Side-chain edits to a minibinder against a bacterial helix-turn-helix XRE domain protein

A site that combines an exposed strand, hydrophobic helix surfaces and scattered charges poses a mixed chemical problem. A binder has to cover nonpolar atoms while replacing the hydrogen bonds that polar groups would otherwise make with water. Here that site belonged to a bacterial helix-turn-helix XRE domain protein, and the design was a 66-residue minibinder.

Target sequence: MSGIRSPKELGEALRQKRKAKGLTQTAAGKPVNLVQSKISQIENGTLAIELSTLFRLLAALDLELVVQPRQKHEIKGDEW

Starting binder sequence: MEYEFMLSEYPKGPGDTYADQPRRQARRIAEAVRKLGPDAAALLEKEFPGTEVVKAELKKLDEEDQ

Modelled complex:
């Protein structure tokens, strides 16, 4: 799993997750009162988006944002 | 130490609502930032406006530990 370090990377990841759920931008925003144009801005990384707005979109997609130490090369196996 | 973001499945529980999930998300980030330290906080501040929602949750966490 690649880490996210920029608005563009975040927006692209969100777009891919939304598409994987089969949702249009309009449909994804409806439960959380985000209009399609706002979701488009988030997915394109074109504006700085306040955290509260991002969290609403994450809620609609059943996702959470996690902050973590940058992943090191070859740390992908489980501990089993 | 450098930090990054990742998207994961939200751990839904009984009673979760869309209205409350943004606050719960801010709290989970506040928990992570408190554990990880100031460099993680700096990344969050660098990349996102509106971090006051996370700071509010940090304050609540500190109060609960009293």
């Amino acid at each position: 799993m690649s880490g996210i370090r920029s608005p563009k990377e975040l927006g692209e990841a969100l777009r891919q997750k939304r598409k994987a759920k089969g949702l249009t931008q309009t449909a994804a925003g409806k439960p959380v009162n985000l209009v399609q144009s706002k979701i488009s801005q988030i997915e394109n990384g074109t504006l700085a988006i306040e955290l509260s707005t991002l969290f609403r979109l994450l809620a609609a997609l059943d996702l959470e944002l996690v902050v973590q130490p940058r992943q090191k090369h070859e740390i992908k196996g489980d501990e089993w | 130490m450098e930090y990054e973001f990742m998207l994961s499945e939200y751990p839904k529980g009984p009673g979760d609502t869309y209205a409350d999930q943004p606050r719960r998300q801010a709290r989970r980030i506040a928990e992570a930032v408190r554990k990880l330290g100031p460099d993680a906080a700096a990344l969050l501040e660098k990349e996102f406006p509106g971090t006051e929602v996370v700071k509010a949750e940090l304050k609540k966490l500190d109060e609960e530990d009293q």

All structures and binding effects here were computed, and would need to be confirmed by experiment. In the starting model, the binder's strand paired with the target strand around E64 to Q68, while its first helix lay across target F55. Each mutant was compared with the parent, meaning the best design up to that point, and its edits were kept only if it became the new parent.

P22I changed a proline in the binder's first helix that rested against target F55 and R56. Predicted affinity stayed about the same. Isoleucine touched the same residues, suggesting that another nonpolar side chain could stand in for the ring.

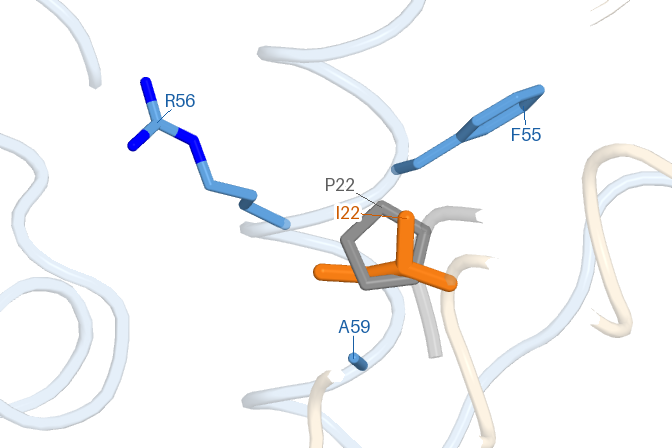
P22I is shown with the old side chain in gray, the new one in orange, and target F55, R56 and A59 in blue. Each close-up shows one of several predicted models, with close polar atoms joined by dashes; some don't hold up in repeat predictions, and the text doesn't count them.

F48M replaced a binder loop phenylalanine nestled among target L10, L51, L54 and L65. The result was a predicted loss. Methionine retained L51 and L54 but missed L10 and L65, so its thin, flexible chain probably filled this leucine cluster less well than a broad ring.

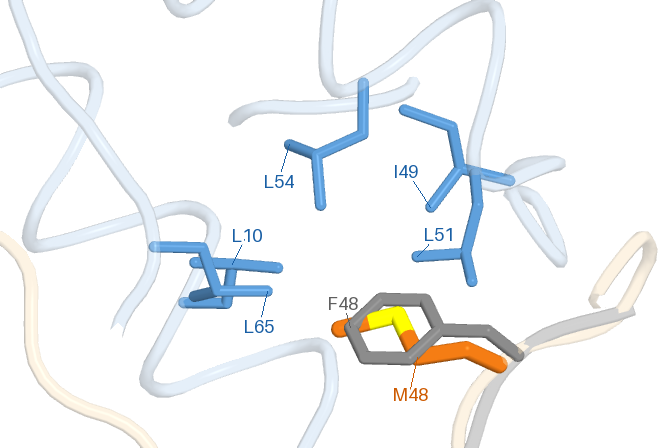
F48M is shown with target L10, I49, L51, L54 and L65.

Near the binder's N terminus, E2P replaced a glutamate that met target R70 through packing, a salt bridge and a backbone hydrogen bond. Predicted affinity increased, and the mutant became the parent. Proline kept only the backbone bond, while binder L7 gained contact with target L58. The local contacts did not explain the gain, although proline may have stiffened the entry to the strand.

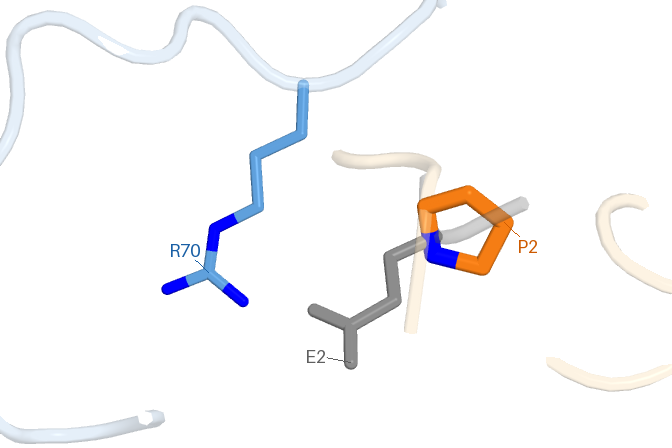
E2P is shown beside target R70.

M6V altered a strand methionine that made a backbone hydrogen bond with target V66 and lay against target Q68. The edit was predicted to diminish binding. Valine preserved both interactions, but nearby binder E4 lost contacts with target R5 and Q71, and binder F5 stopped packing against target I4. The shorter, branched side chain may have shifted how the strand sat.

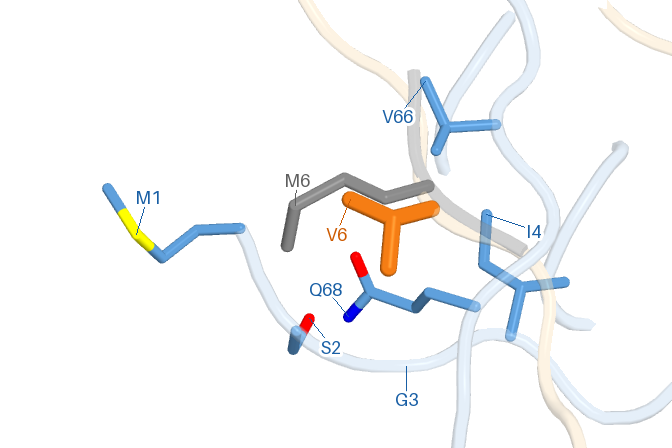
M6V is shown with target M1, I4, V66 and Q68.

In the first helix, I29G replaced an isoleucine lying against target F55 and L65. Predicted affinity decreased sharply. Glycine only grazed F55, probably leaving a gap in the hydrophobic interface, and its flexibility may also have destabilized the helix.

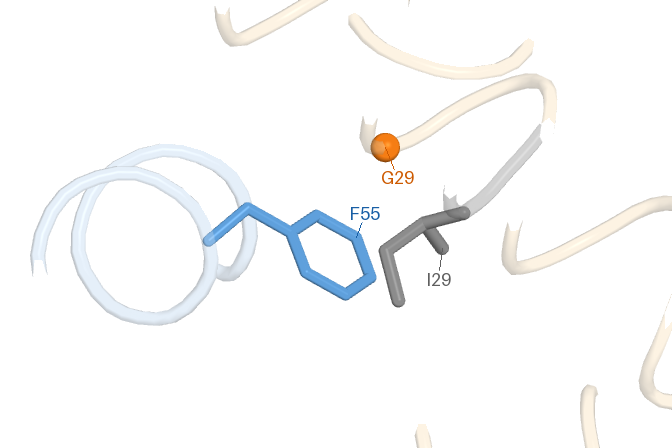
I29G is shown near target F55, with the old binder laid onto the new pose.

E4I changed a strand glutamate that touched target G3, R5 and R70, formed a salt bridge with R5, and hydrogen-bonded to the backbone of target Q68 and Q71. A predicted loss followed. Isoleucine held only the Q68 backbone bond and the R70 contact, suggesting that a hydrocarbon side chain was poorly suited to these polar surroundings.

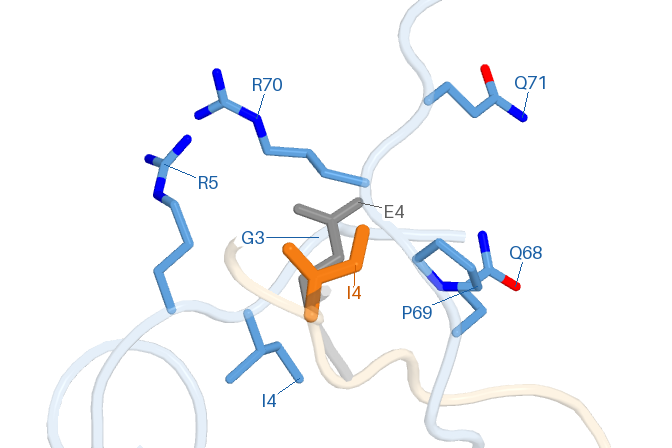
E4I is shown with target G3, R5, Q68, R70 and Q71.

E4V put a smaller side chain in place of the same glutamate, between target R5 and R70. This too was predicted to diminish binding. Valine touched target G3 and R70 and kept the backbone pairing, but the links to target R5 and Q71 disappeared, again pointing to the missing polar group.

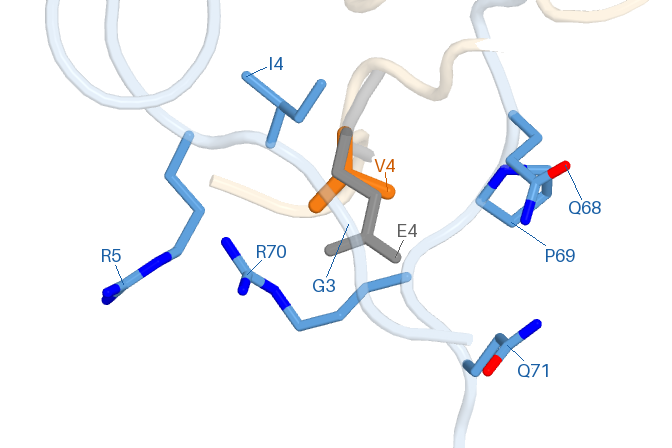
E4V is shown with target G3, R5, Q68, R70 and Q71.

In the second helix, E47I replaced a glutamate that only skimmed target R5, S6 and P7. The edit brought a predicted gain and was carried forward. Isoleucine settled against target I4, R5 and S6, and binder L43 also reached R5. Nonpolar bulk apparently fitted this side of the target's N-terminal loop, where even arginine offered a hydrocarbon stem to pack against.

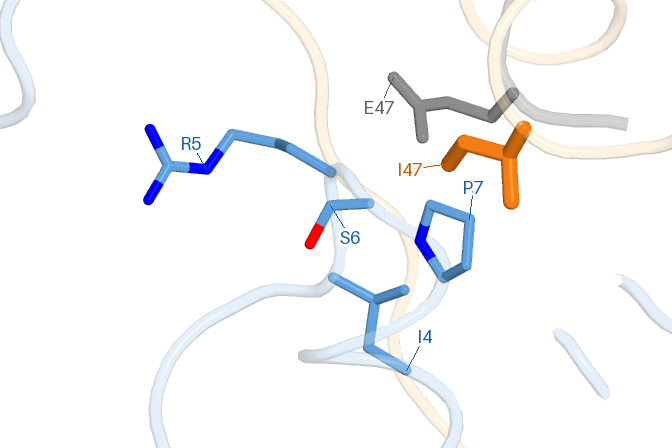
E47I is shown with target I4, R5, S6 and P7.

F5I exchanged a strand phenylalanine that contacted target I4, L65 and V67. Predicted affinity decreased. Isoleucine kept I4 and L65 but did not reach V67, and binder L44 lost contact with target L51. Hydrophobicity alone seemed insufficient without the ring's reach.

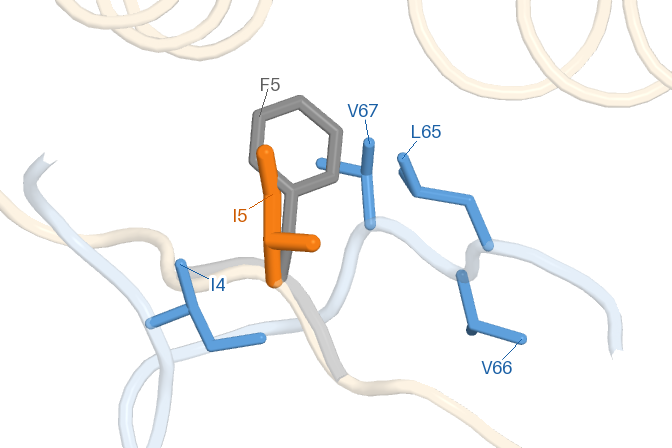
F5I is shown with target I4, L65, V66 and V67.

E4Q removed the charge from the strand glutamate, which in the current parent touched target G3, R5 and R70 and hydrogen-bonded to target Q68. Predicted binding was essentially unchanged. Glutamine preserved those interactions, including the side-chain bond to Q68. Set beside isoleucine and valine, it suggested that hydrogen bonding mattered more here than negative charge.

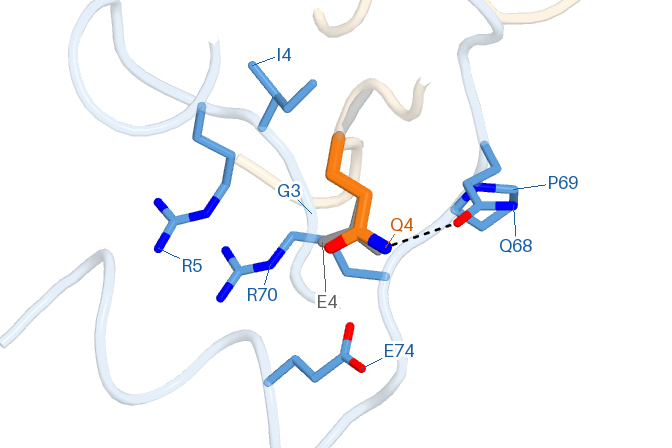
E4Q is shown with target G3, R5, Q68 and R70.

F5S placed serine where the binder's ring had spanned target I4, L65 and V67. The predicted loss was large. Serine added a hydrogen bond to the I4 backbone and still touched L65, but gave up packing against I4 and V67. The new bond apparently could not repay the lost nonpolar surface, more of which isoleucine had preserved.

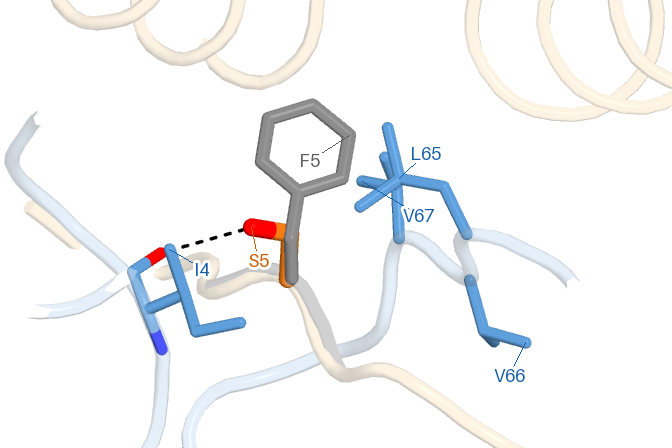
F5S is shown with target I4, L65, V66 and V67.

G50Y added a ring at a binder loop glycine that lay just within reach of target L51. There was little change in predicted affinity. Tyrosine met target E50, but binder P49 lost its packing against target I49 and E50, so the mutant may simply have traded contacts.

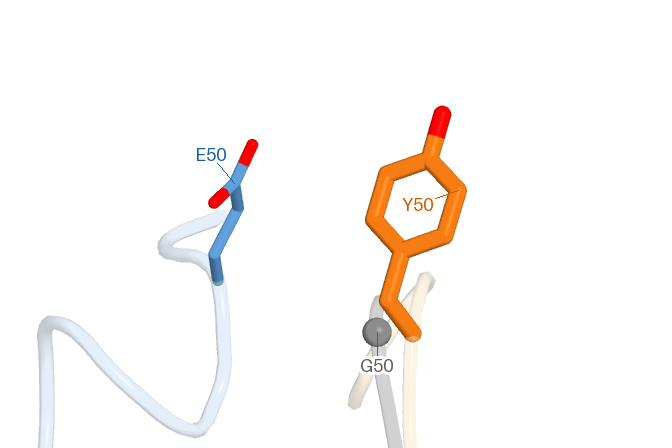
G50Y is shown beside target E50.

At the start of the strand, Y3Q replaced a tyrosine resting on target P69. Predicted affinity decreased. Glutamine made only glancing contacts there, although binder P2 gained packing against target R70. Aromatic rings often stack well on proline, and losing that fit was the likely cost.

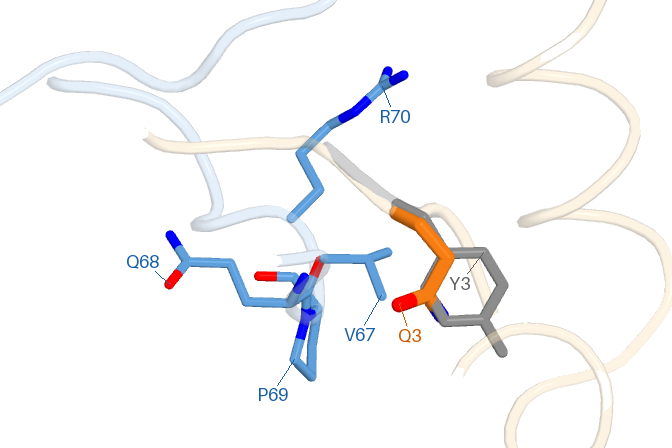
Y3Q is shown with target V67, Q68, P69 and R70.

S8A/E9P changed the strand's other end. Binder S8 had paired with the backbone of target E64, while binder E9 had formed a salt bridge with target K21 but sat near the like charge of target D62. Together the edits were predicted to boost binding, and both entered the parent. Alanine kept the backbone bond, proline made only light contact, and binder F5 and L7 gained target V66 and L63, respectively. Less repulsion or a stiffer backbone might have helped, but neither edit could be credited alone.

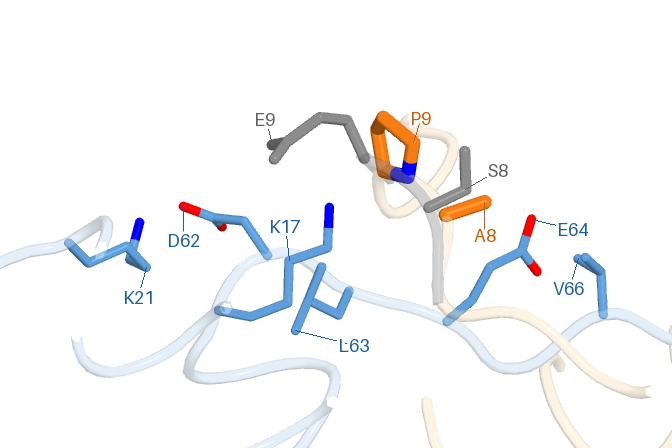
S8A/E9P is shown with target K21, D62, L63 and E64.

Q25F/L36F introduced rings into the first helix. Binder Q25 had touched target F55 and E64 and hydrogen-bonded to the F55 backbone, while binder L36 had touched target V67. The pair produced a predicted loss. Binder F25 lost the hydrogen bond but additionally reached target L58, A59 and L63, and binder F36 kept V67. The added bulk may have strained the fit, though the effects of the edits could not be separated.

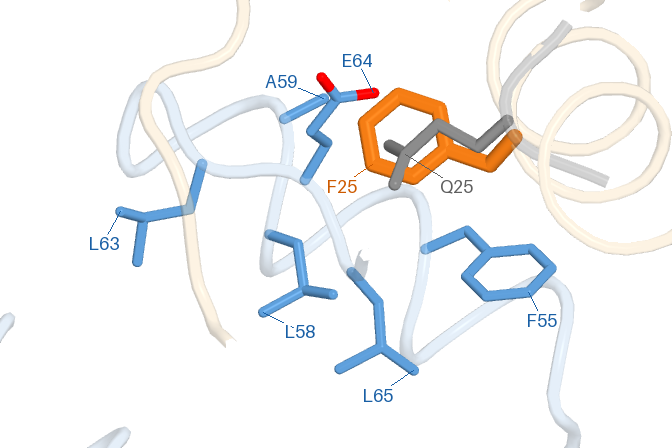
Q25F is shown with target F55, L58, A59, L63 and E64.

M1S shortened the binder's first residue, whose backbone had hydrogen-bonded to target R70. Predicted affinity increased, making this mutant the parent. Serine itself hardly met R70, but binder E4 gained a bond to the target Q71 backbone and binder L7 reached target I4. Other contacts were lost, so the cause remained unclear and may have been indirect.

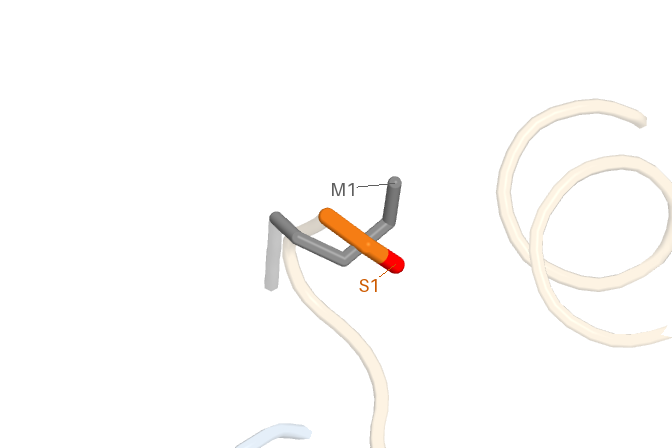
M1S is shown with no target residue close enough to be drawn.

P22A trimmed the first-helix proline, which now contacted target F55, R56 and A59. This edit was predicted to diminish binding. Alanine kept F55 and R56 but lost A59. Since isoleucine had been tolerated, the position probably needed sufficient nonpolar bulk more than proline itself.

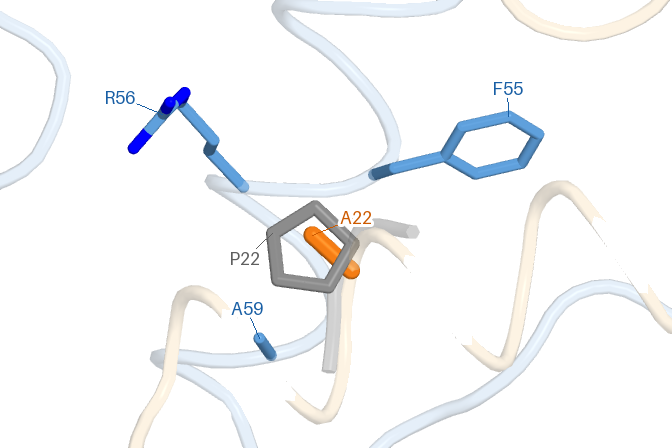
P22A is shown with target F55, R56 and A59.

Q25I replaced the helix glutamine that, in this parent, touched target F55 and E64 and hydrogen-bonded to the backbone of target L63 and L65. Predicted affinity held roughly steady. Isoleucine gave up those bonds and added contacts with target L58 and A59, plausibly an even exchange of polar interactions for packing.

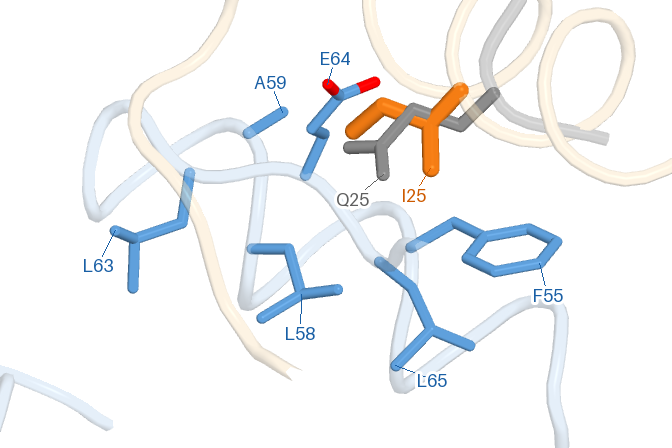
Q25I is shown with target F55, L58, A59, L63, E64 and L65.

E4L changed the strand glutamate, whose side chain now formed a salt bridge with target R5 and hydrogen bonds with target Q68 and Q71. The outcome was a predicted loss. Leucine lay against target G3, R5, Q68 and R70 and kept the backbone pairing, but made no polar side-chain interactions. Its packing resembled that of the tolerated glutamine, strengthening the inference that hydrogen bonding made the difference.

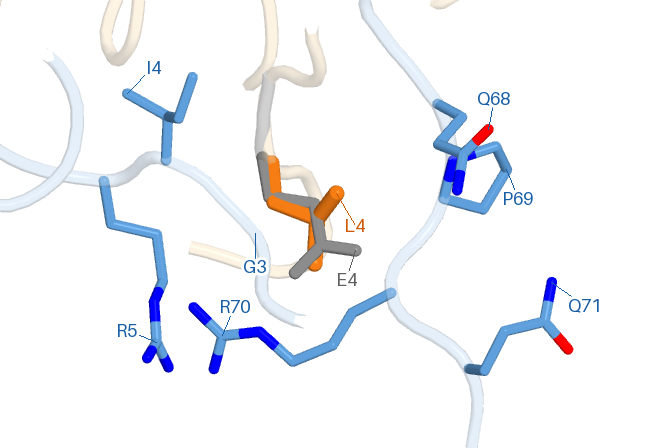
E4L is shown with target G3, R5, Q68, R70 and Q71.

The best design overall was the parent established by M1S. It carried M1S/E2P/S8A/E9P/E47I and showed a large predicted gain over the start, with a confidently modelled interface.

Final binder sequence: SPYEFMLAPYPKGPGDTYADQPRRQARRIAEAVRKLGPDAAALLEKIFPGTEVVKAELKKLDEEDQ

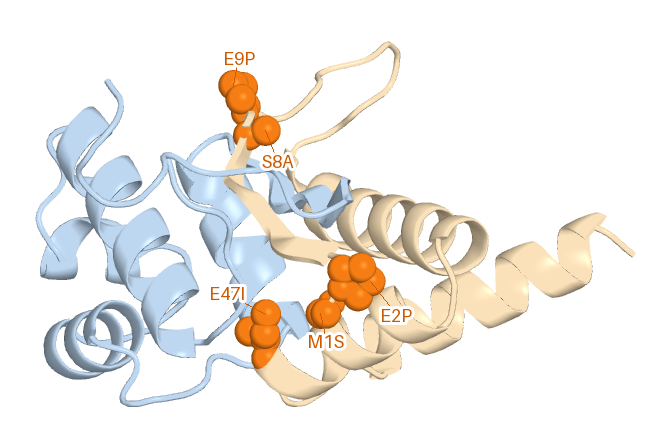
The whole final complex is shown with the target in pale blue, the binder in pale orange, and side chains that differ from the start as orange spheres.

For this target, the predictions favored a binder strand paired along target E64 to Q68, backed by well-fitted hydrophobic side chains. Aromatic rings suited binder position 3 against target P69, position 5 against target I4, L65 and V67, and position 48 in the target's leucine cluster. Isoleucine suited binder position 29 over target F55 and L65, and position 47 against the target's N-terminal loop. Binder position 4 favored a hydrogen-bonding glutamate or glutamine, position 6 methionine over valine, and position 22 proline or isoleucine over alanine. Around the strand's ends, the models preferred binder S1, P2 and the A8/P9 pair.

The predictions argued most strongly against shrinking binder F5 or I29 to very small residues. They also disfavored removing the rings at positions 3, 5 and 48, placing aliphatic side chains at position 4, and introducing phenylalanines at positions 25 and 36 together.